# Antibody Fv design against a Pontibacillus DUF1878 family protein

Target, a DUF1878 family protein from Pontibacillus: MHYEEKIVAYAEMFNQKKDYVQCHHISREMLLEGEHRDVAKCLATLSALLEQAEKEKWAGYQKLYSKLMLQLNQVEGFPFDRPSLIRQLQTFDEQVKQSVEVPTIILYKTM

Starting Fv, with heavy (HC) and light (LC) chains each numbered sequentially: VH: QVQLQESGPELVKPGASVKISCKASGYTFTKYGMSWVKQSNGKSLEWIGIIRTLNGRINYNQKFKGKATLTVDQASSTAYMQLNSLTSEDSAVYYCVRMNYSLMMFDYWGQGTTLTVSS VL: DIVLTQSPSSIYASLGERVTLTCKASQDLLNYLNWFQQKPGKSPKTLIYRASNLADGVPSRFSGGGSGQDYSLTISSLEFEDIGIYYCLQLVDTPKTFGGGTRLEIK

Structure prediction before any mutation:
Amino acid sequence: MHYEEKIVAYAEMFNQKKDYVQCHHISREMLLEGEHRDVAKCLATLSALLEQAEKEKWAGYQKLYSKLMLQLNQVEGFPFDRPSLIRQLQTFDEQVKQSVEVPTIILYKTM
Amino acid sequence: QVQLQESGPELVKPGASVKISCKASGYTFTKYGMSWVKQSNGKSLEWIGIIRTLNGRINYNQKFKGKATLTVDQASSTAYMQLNSLTSEDSAVYYCVRMNYSLMMFDYWGQGTTLTVSS
Amino acid sequence: DIVLTQSPSSIYASLGERVTLTCKASQDLLNYLNWFQQKPGKSPKTLIYRASNLADGVPSRFSGGGSGQDYSLTISSLEFEDIGIYYCLQLVDTPKTFGGGTRLEIK
Repeated sequence: MHYEEKIVAYAEMFNQKKDYVQCHHISREMLLEGEHRDVAKCLATLSALLEQAEKEKWAGYQKLYSKLMLQLNQVEGFPFDRPSLIRQLQTFDEQVKQSVEVPTIILYKTM
Repeated sequence: QVQLQESGPELVKPGASVKISCKASGYTFTKYGMSWVKQSNGKSLEWIGIIRTLNGRINYNQKFKGKATLTVDQASSTAYMQLNSLTSEDSAVYYCVRMNYSLMMFDYWGQGTTLTVSS
Repeated sequence: DIVLTQSPSSIYASLGERVTLTCKASQDLLNYLNWFQQKPGKSPKTLIYRASNLADGVPSRFSGGGSGQDYSLTISSLEFEDIGIYYCLQLVDTPKTFGGGTRLEIK
């Protein structure tokens, strides 16, 4: 599967299915291919973050949140709207422990 | 006022199943999680799992996967726990407890349901 | 799984004494620790949330402290109604786990 096809598959799985385990598998396949490694790392960390939140594993969640924010600050060629994702993650972090539901994050394509 | 009313005591035979109810009142049921706790020998406490009352998502203690099944009925503001394939080791008091996520607190406990599994 | 070790296992104290219970965790709890009381024959009642915050309706003689892996519950002046078993509970990670309890009795 080509890189662009994997990005589309990831976004569909993330936005529509909210299947973060499958999102994690897609990003791991991207890492194994060696192309766009920094993007693949960001997407893997994002998937893992949401998995930990759903499992209520807050110690791991907190470490992954810090890691993801650093990765997003450094990544080049990120295929989604990065400022939007960062703002959503900040709101998510403020709310995720205060709600019976895990808040929604949506990946938007870059213009 | 918040109240969690559990179903009454159960005396059952080994191999049977039982379904314990926890009726919530005095608050918006879907704004809080519902957790279940086993107390053995009047002291030893084990977390069984938690159900997100709005969407039915469950986190189980792995020890109780296959033993316990958690469900909710939003219309009646009632949480349920079914215990299957009962043995004498399942004899205990079972509590429902409300999870207040904003405070990270088990804030209200049911009165407990005594289960006795006897041949 | 996070292990919570409570000490002492039992306390015998006089009315009016200051009593301190401890809860030691096998890893950092990020202060997501509850203390609750179970009086004989009764259901549990949560006293403290997030390590140090007093739950509504709990007398001010109760206080919680500590951080990281080491937590405490203090009763500043013991009253007869404080008889029971006290437990710590961590909510940082699933599975959620409990301490073994500290039994508090009056001399």

All structures and binding effects here are computed predictions that have not been tested experimentally.

## 1. HC Y32N

HC Y32N leaves the predicted interaction essentially undisturbed. The tyrosine in CDR-H1 only grazes target V100, and the smaller asparagine does the same. The aromatic ring apparently contributes little at this edge of the site. The parent, meaning the best design so far, stays as it is.

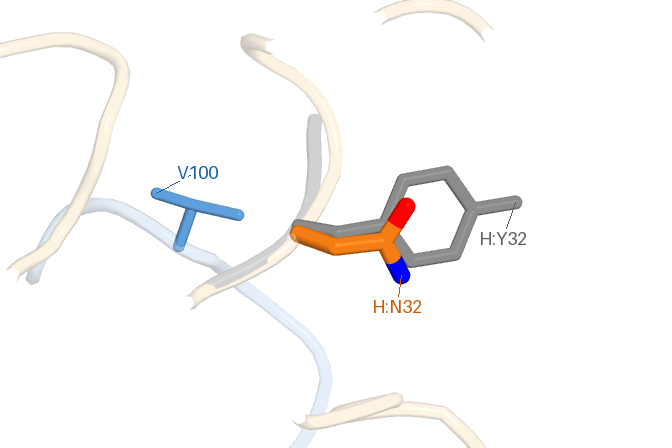
HC Y32N near target V100, with the old side chain in gray, the new one in orange and target residues in blue. These views use one predicted model apiece and draw its polar contacts as dashes; only those that persist from model to model count as bonds in the text.

## 2. HC N59S

With HC N59S, the modeled complex seems more loosely bound. In CDR-H2, the asparagine hydrogen-bonds to the backbone of target E54 and rests against K55. Serine is probably too short for this job, as it hardly reaches either residue. HC R57 also stops packing against E54, and new contacts from HC M104 to target W58 and K97 do not compensate. The asparagine stays.

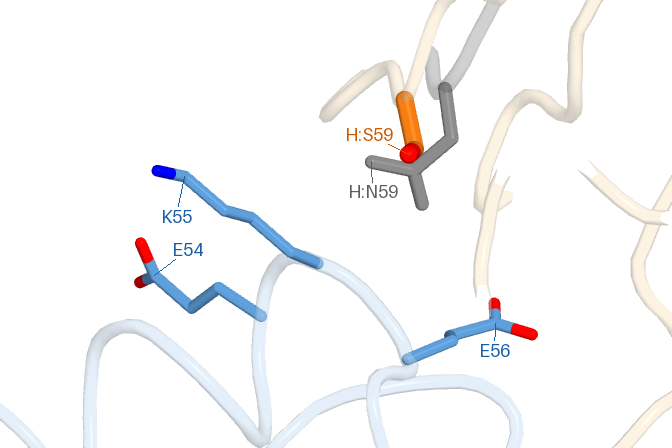
HC N59S with target E54, K55 and E56.

## 3. LC L91R

When LC L91R is introduced into the parent, predicted binding is weakened. Both side chains at this CDR-L3 position merely brush target W58, so the changes lie elsewhere. HC S102 and M104 gain contacts around target K97 and Q98, while HC Y101 stops packing against E56 and LC D93 loses its hydrogen bonds to the W58 and A59 backbone. A long, charged side chain with no target partner may unsettle the surrounding loops. Leucine is retained.

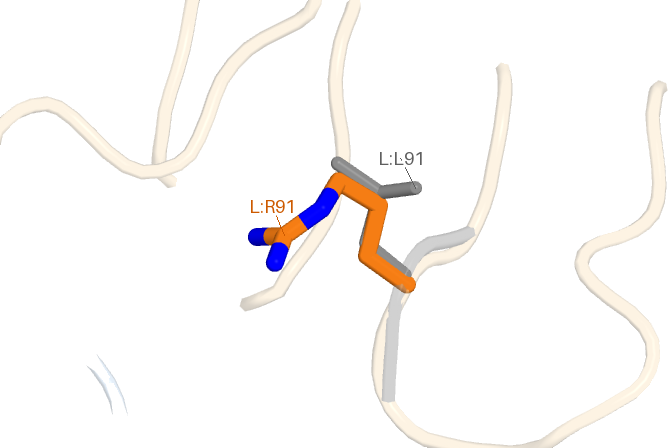
LC L91R, with no target residue near enough to be drawn.

## 4. LC Y32I

Predicted binding after LC Y32I is worse than that of the parent. The CDR-L1 tyrosine lies against target K97 and hydrogen-bonds to it, whereas isoleucine makes no stable contact with the target. The shorter, branched side chain likely cannot span the gap, and the mutant is dropped.

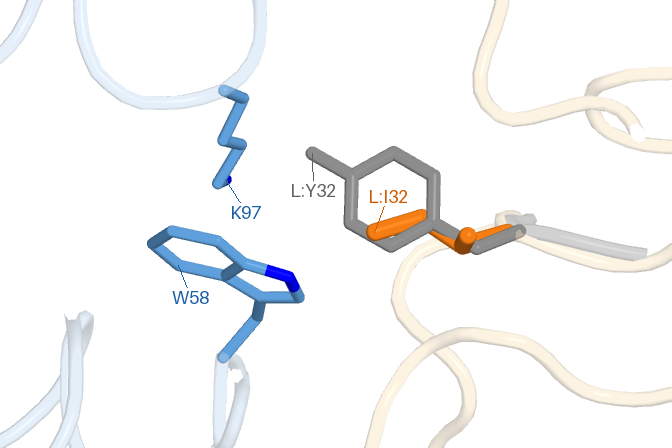
LC Y32I with target W58 and K97.

## 5. LC L30M and LC L91F

Checked in silico, LC L30M with LC L91F looks like a wash. In CDR-L1, LC M30 packs against target A59 where leucine met Q62, and LC F91 remains as marginal to W58 as leucine was. LC D93 trades its hydrogen bonds to the target W58 and A59 backbone for a salt bridge with K57, LC T94 alters its bonding to the E56 backbone, and HC M104 meets K97. These exchanges may simply cancel, and neither substitution is kept.

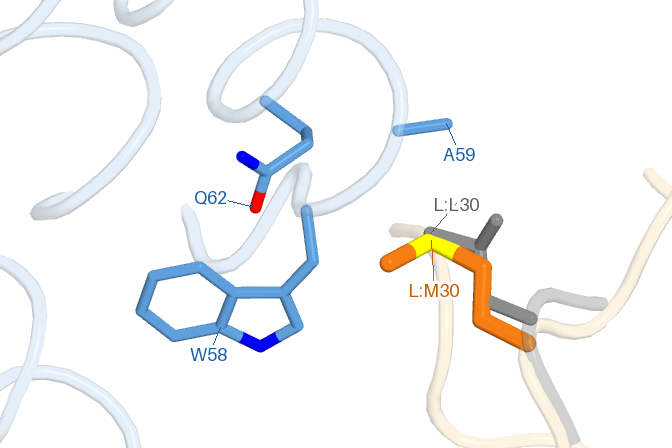
LC L30M with target W58, A59 and Q62.

## 6. LC T94S

With LC T94S, the binder may well bind the target less avidly, according to the model. This CDR-L3 threonine hydrogen-bonds along the target loop from K55 to K57 and packs against E56. Serine keeps only the bond to the K55 backbone. LC D93 also lets go of the target W58 and A59 backbone, and HC R57 loses its packing on E54. Since serine still has a hydroxyl, the missing methyl group is the likely cause. Threonine stays.

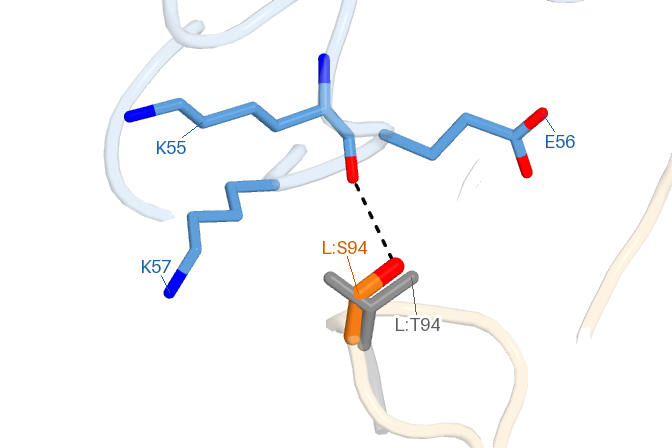
LC T94S with target K55, E56 and K57.

## 7. LC K96R

Due to LC K96R, the predicted interaction is reinforced. The CDR-L3 lysine already forms a salt bridge with target E56. Arginine preserves it and adds a hydrogen bond to the E56 backbone, plausibly because its broad guanidinium group can serve side chain and main chain together. Meanwhile, HC R57 exchanges its salt bridge with target E54 for a hydrogen bond to that residue's backbone. This mutant becomes the parent.

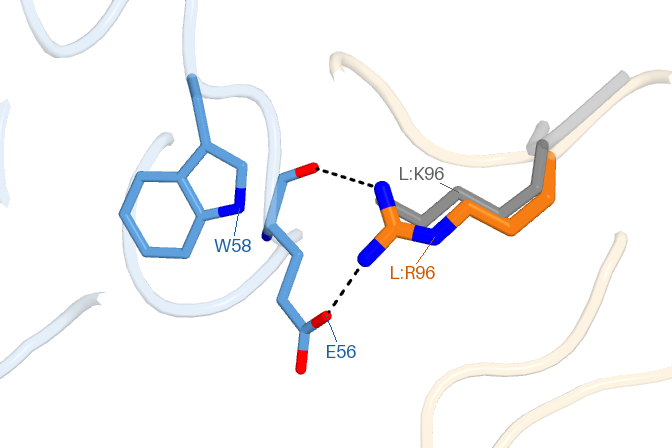
LC K96R with target E56 and W58.

## 8. LC R96I

With LC R96I, the complex is predicted to be far more loosely bound. Isoleucine can supply neither the salt bridge nor the hydrogen bond that arginine makes with target E56. The model cannot place this mutant on the target with confidence, so its contacts are unknown. Taken with the lysine and arginine results, this suggests that E56 needs a positive partner here. Arginine is retained.

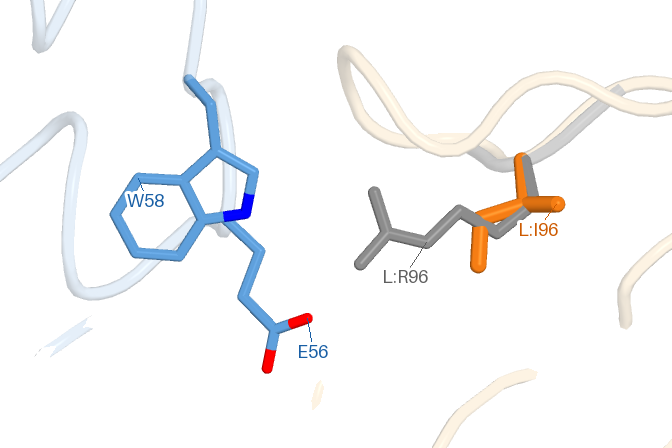
LC R96I laid onto the parent's pose, with target E56 and W58.

## 9. LC T94S with LC R96 in place

When LC T94S is introduced into the parent that now carries LC R96, predicted binding is greatly weakened. Serine only packs against target K57, giving up threonine's hydrogen bonds from K55 to K57 and its packing on E56. LC D93 again loses its bond to the target W58 backbone. The loss in both backgrounds supports the idea that threonine's branched shape seats CDR-L3 against the target loop. The parent is unchanged.

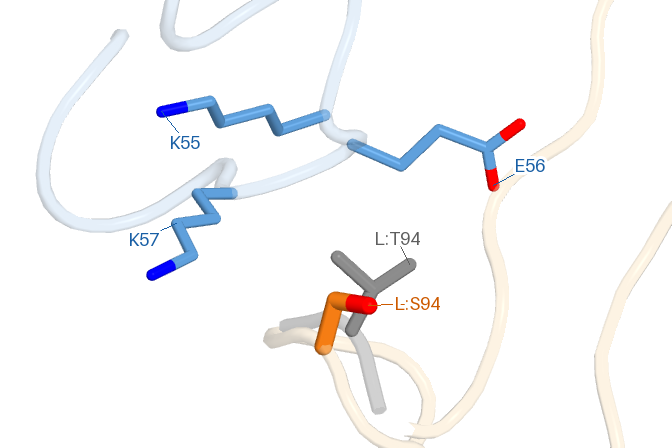
LC T94S with target K55, E56 and K57.

## 10. LC D93N

Predicted binding after LC D93N is on par with that of the parent. Like aspartate, asparagine at this CDR-L3 position packs against target K57 and hydrogen-bonds to the backbone of W58 and A59. Shape and hydrogen bonding therefore seem to matter more than negative charge, despite the nearby lysine. With nothing gained, aspartate stays.

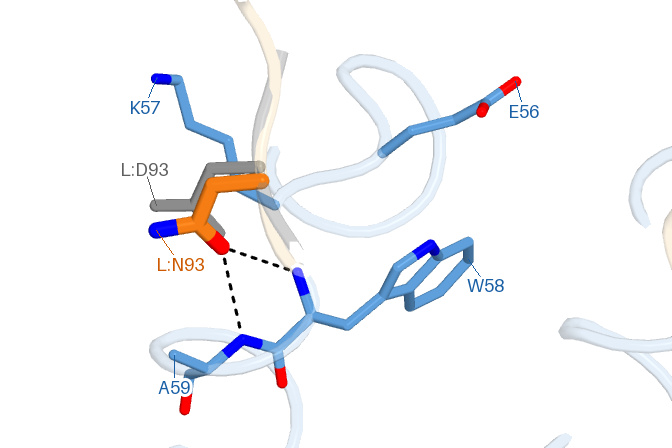
LC D93N with target E56, K57, W58 and A59.

## 11. HC N55F

Checked in silico, HC N55F looks like a binder upgrade. The CDR-H2 asparagine has no lasting contact with the target, while phenylalanine reaches target E101 and packs against it. Although glutamate ends in a charge, its methylene groups offer a surface that a ring can cover, which may explain the gain. The substitution is carried forward.

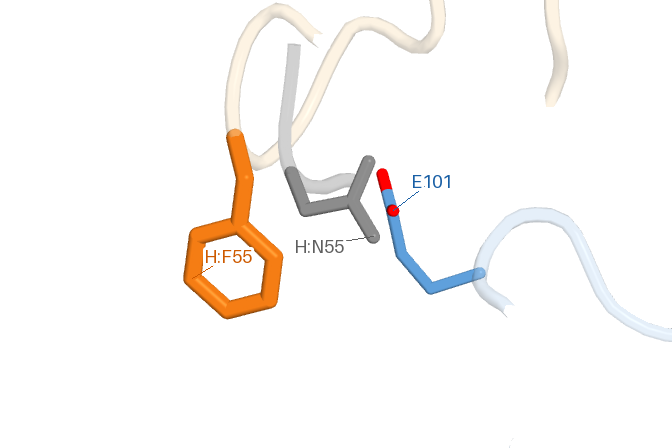
HC N55F with target E101.

## 12. HC Y101H and HC M104W

With HC Y101H and HC M104W, both in CDR-H3, the binder may well bind the target just as before, by the model's estimate. Histidine keeps tyrosine's hydrogen bond to target E56 and its packing on S99 and V100, but not its packing on E56 and Q98. Tryptophan lies against target W58 and K97, which methionine only skims, and hydrogen-bonds to the K97 backbone.

Elsewhere, HC R57 gains a bond to the target V100 backbone, while HC R52, HC L54 and LC V92 lose packing on E56, E101 and A59, respectively. Gains and losses appear to balance, and the pair is not adopted.

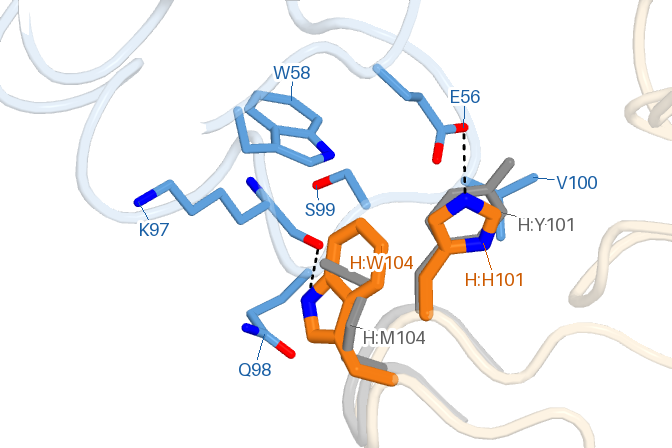
HC Y101H and HC M104W with target E56, W58, K97, Q98, S99 and V100.

## 13. HC R52M and HC Y101W

Due to HC R52M and HC Y101W together, the predicted interaction is severely undermined. In CDR-H2, arginine forms a salt bridge with target E56, hydrogen-bonds to the E54 backbone and packs against E56 and V100. Methionine makes only glancing contact. Tryptophan reproduces tyrosine's contacts, so the lost arginine is the likelier cause, although neither substitution is tested alone. New contacts to target E56 from HC N59 and LC R96 do not rescue the mutant, which is dropped.

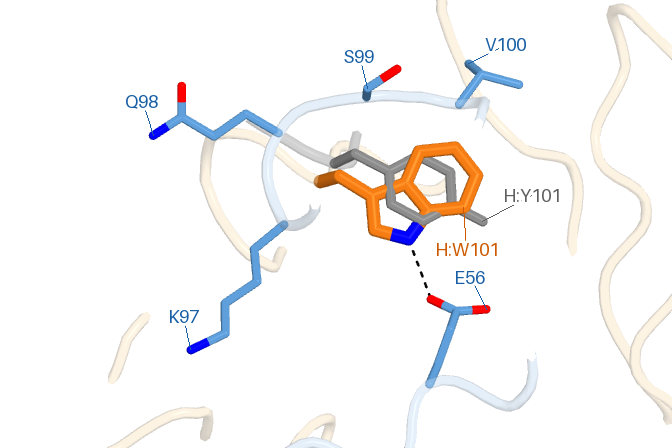
HC Y101W with target E56, K97, Q98, S99 and V100.

## 14. HC Y101H and LC Y32M

With HC Y101H and LC Y32M, the modeled complex seems more tightly bound. Histidine holds the hydrogen bond to target E56 and packs along Q98, S99 and V100, though no longer against E56. LC Y32 only packs against target K97 in this parent, while methionine covers both K97 and W58. Its long, flexible chain may reach where isoleucine cannot.

HC M104 also gains packing on target K97, while HC R52 and L54 lose theirs on E56 and E101. Neither substitution is isolated, so the credit belongs to the pair, and both enter the parent.

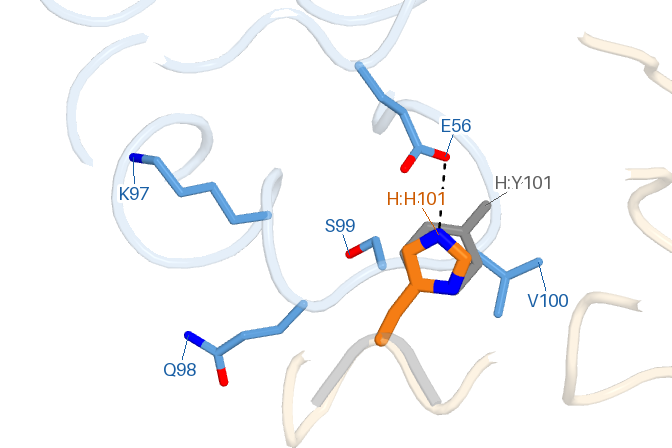
HC Y101H with target E56, K97, Q98, S99 and V100.

## 15. LC V92P

When LC V92P is introduced into the parent, predicted binding is sharply weakened. Proline keeps the main-chain hydrogen bond to target W58 but loses valine's packing on W58 and A59. Its neighbor LC D93 loses contact with target K57 and the W58 backbone, suggesting that the rigid ring distorts CDR-L3. HC R57 also loses a salt bridge with target E101, and added contacts from HC R52 and L54 do not offset these changes. Valine stays.

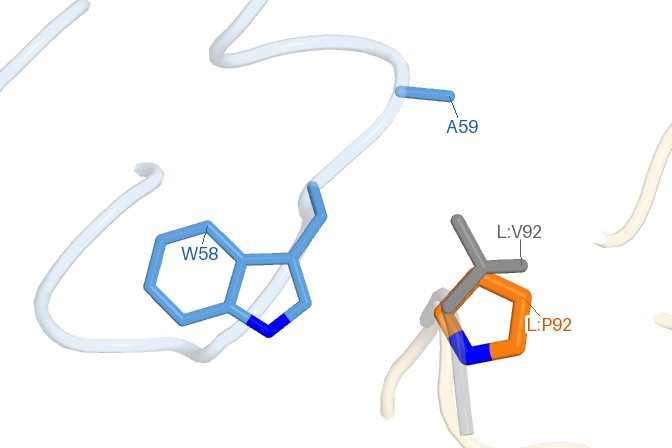
LC V92P with target W58 and A59.

## 16. HC H101K

Predicted binding after HC H101K is far worse than that of the parent. Lysine might be expected to pair with target E56, but it instead packs against W58 and K97 and hydrogen-bonds to the V96 and S99 backbone. Histidine's bond to E56 and its packing from Q98 to V100 disappear. HC M104 and LC M32 both lose target K97, and HC R57 loses the E54 backbone, despite gains at HC R52 and L54. A ring with a hydrogen-bond donor seems to fit here better than a flexible cation, so histidine is retained.

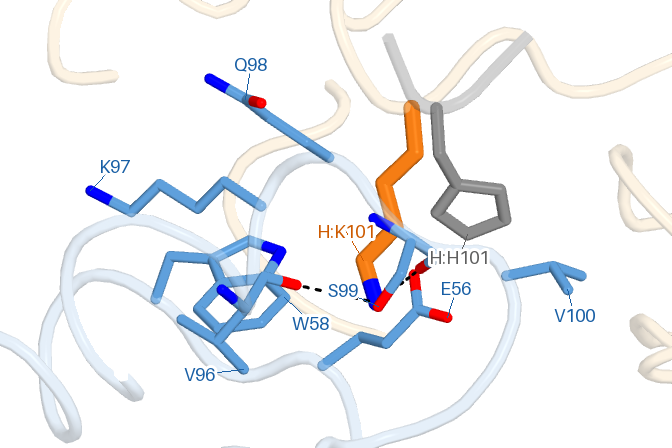
HC H101K with target E56, W58, V96, K97, Q98, S99 and V100.

## What this target wants from a binder

The best design carries HC N55F, HC Y101H, LC Y32M and LC K96R. It is predicted to bind far better than the starting Fv, with a confidently modeled interface.

Final sequence: VH: QVQLQESGPELVKPGASVKISCKASGYTFTKYGMSWVKQSNGKSLEWIGIIRTLFGRINYNQKFKGKATLTVDQASSTAYMQLNSLTSEDSAVYYCVRMNHSLMMFDYWGQGTTLTVSS VL: DIVLTQSPSSIYASLGERVTLTCKASQDLLNMLNWFQQKPGKSPKTLIYRASNLADGVPSRFSGGGSGQDYSLTISSLEFEDIGIYYCLQLVDTPRTFGGGTRLEIK

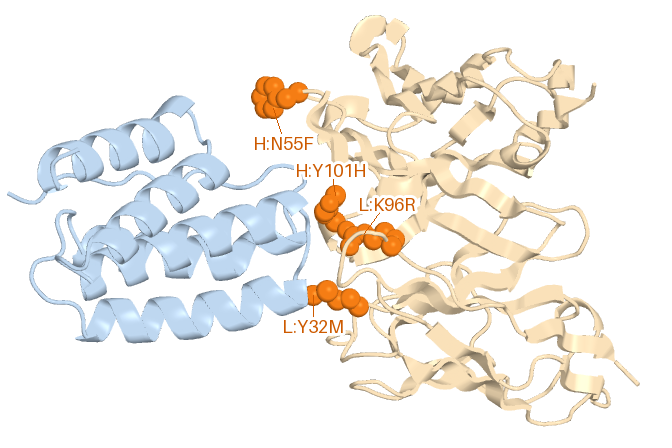
The final complex, with the target in pale blue, the binder in pale orange and side chains that differ from the start as orange spheres.

The predictions favor building around target E56, with salt bridges from arginines at HC 52 and LC 96 and a hydrogen bond from a polar aromatic ring at HC 101. That ring also covers target Q98 to V100. Histidine and tyrosine both serve, while tryptophan keeps the contacts but remains unproven.

Along target K55 to A59, the models favor a CDR-L3 that follows the backbone closely, using valine at LC 92, aspartate or asparagine at LC 93 and threonine at LC 94. Around this core, they favor phenylalanine at HC 55 against target E101, asparagine over serine at HC 59, and a side chain at LC 32 long enough to reach target K97, such as methionine or tyrosine.

The predictions argue against removing the positive charge at LC 96, and probably at HC 52, but they do not reward positive charge everywhere: arginine at LC 91 and lysine at HC 101 both weaken modeled binding. Proline at LC 92, serine at LC 94 and isoleucine at LC 32 are also disfavored.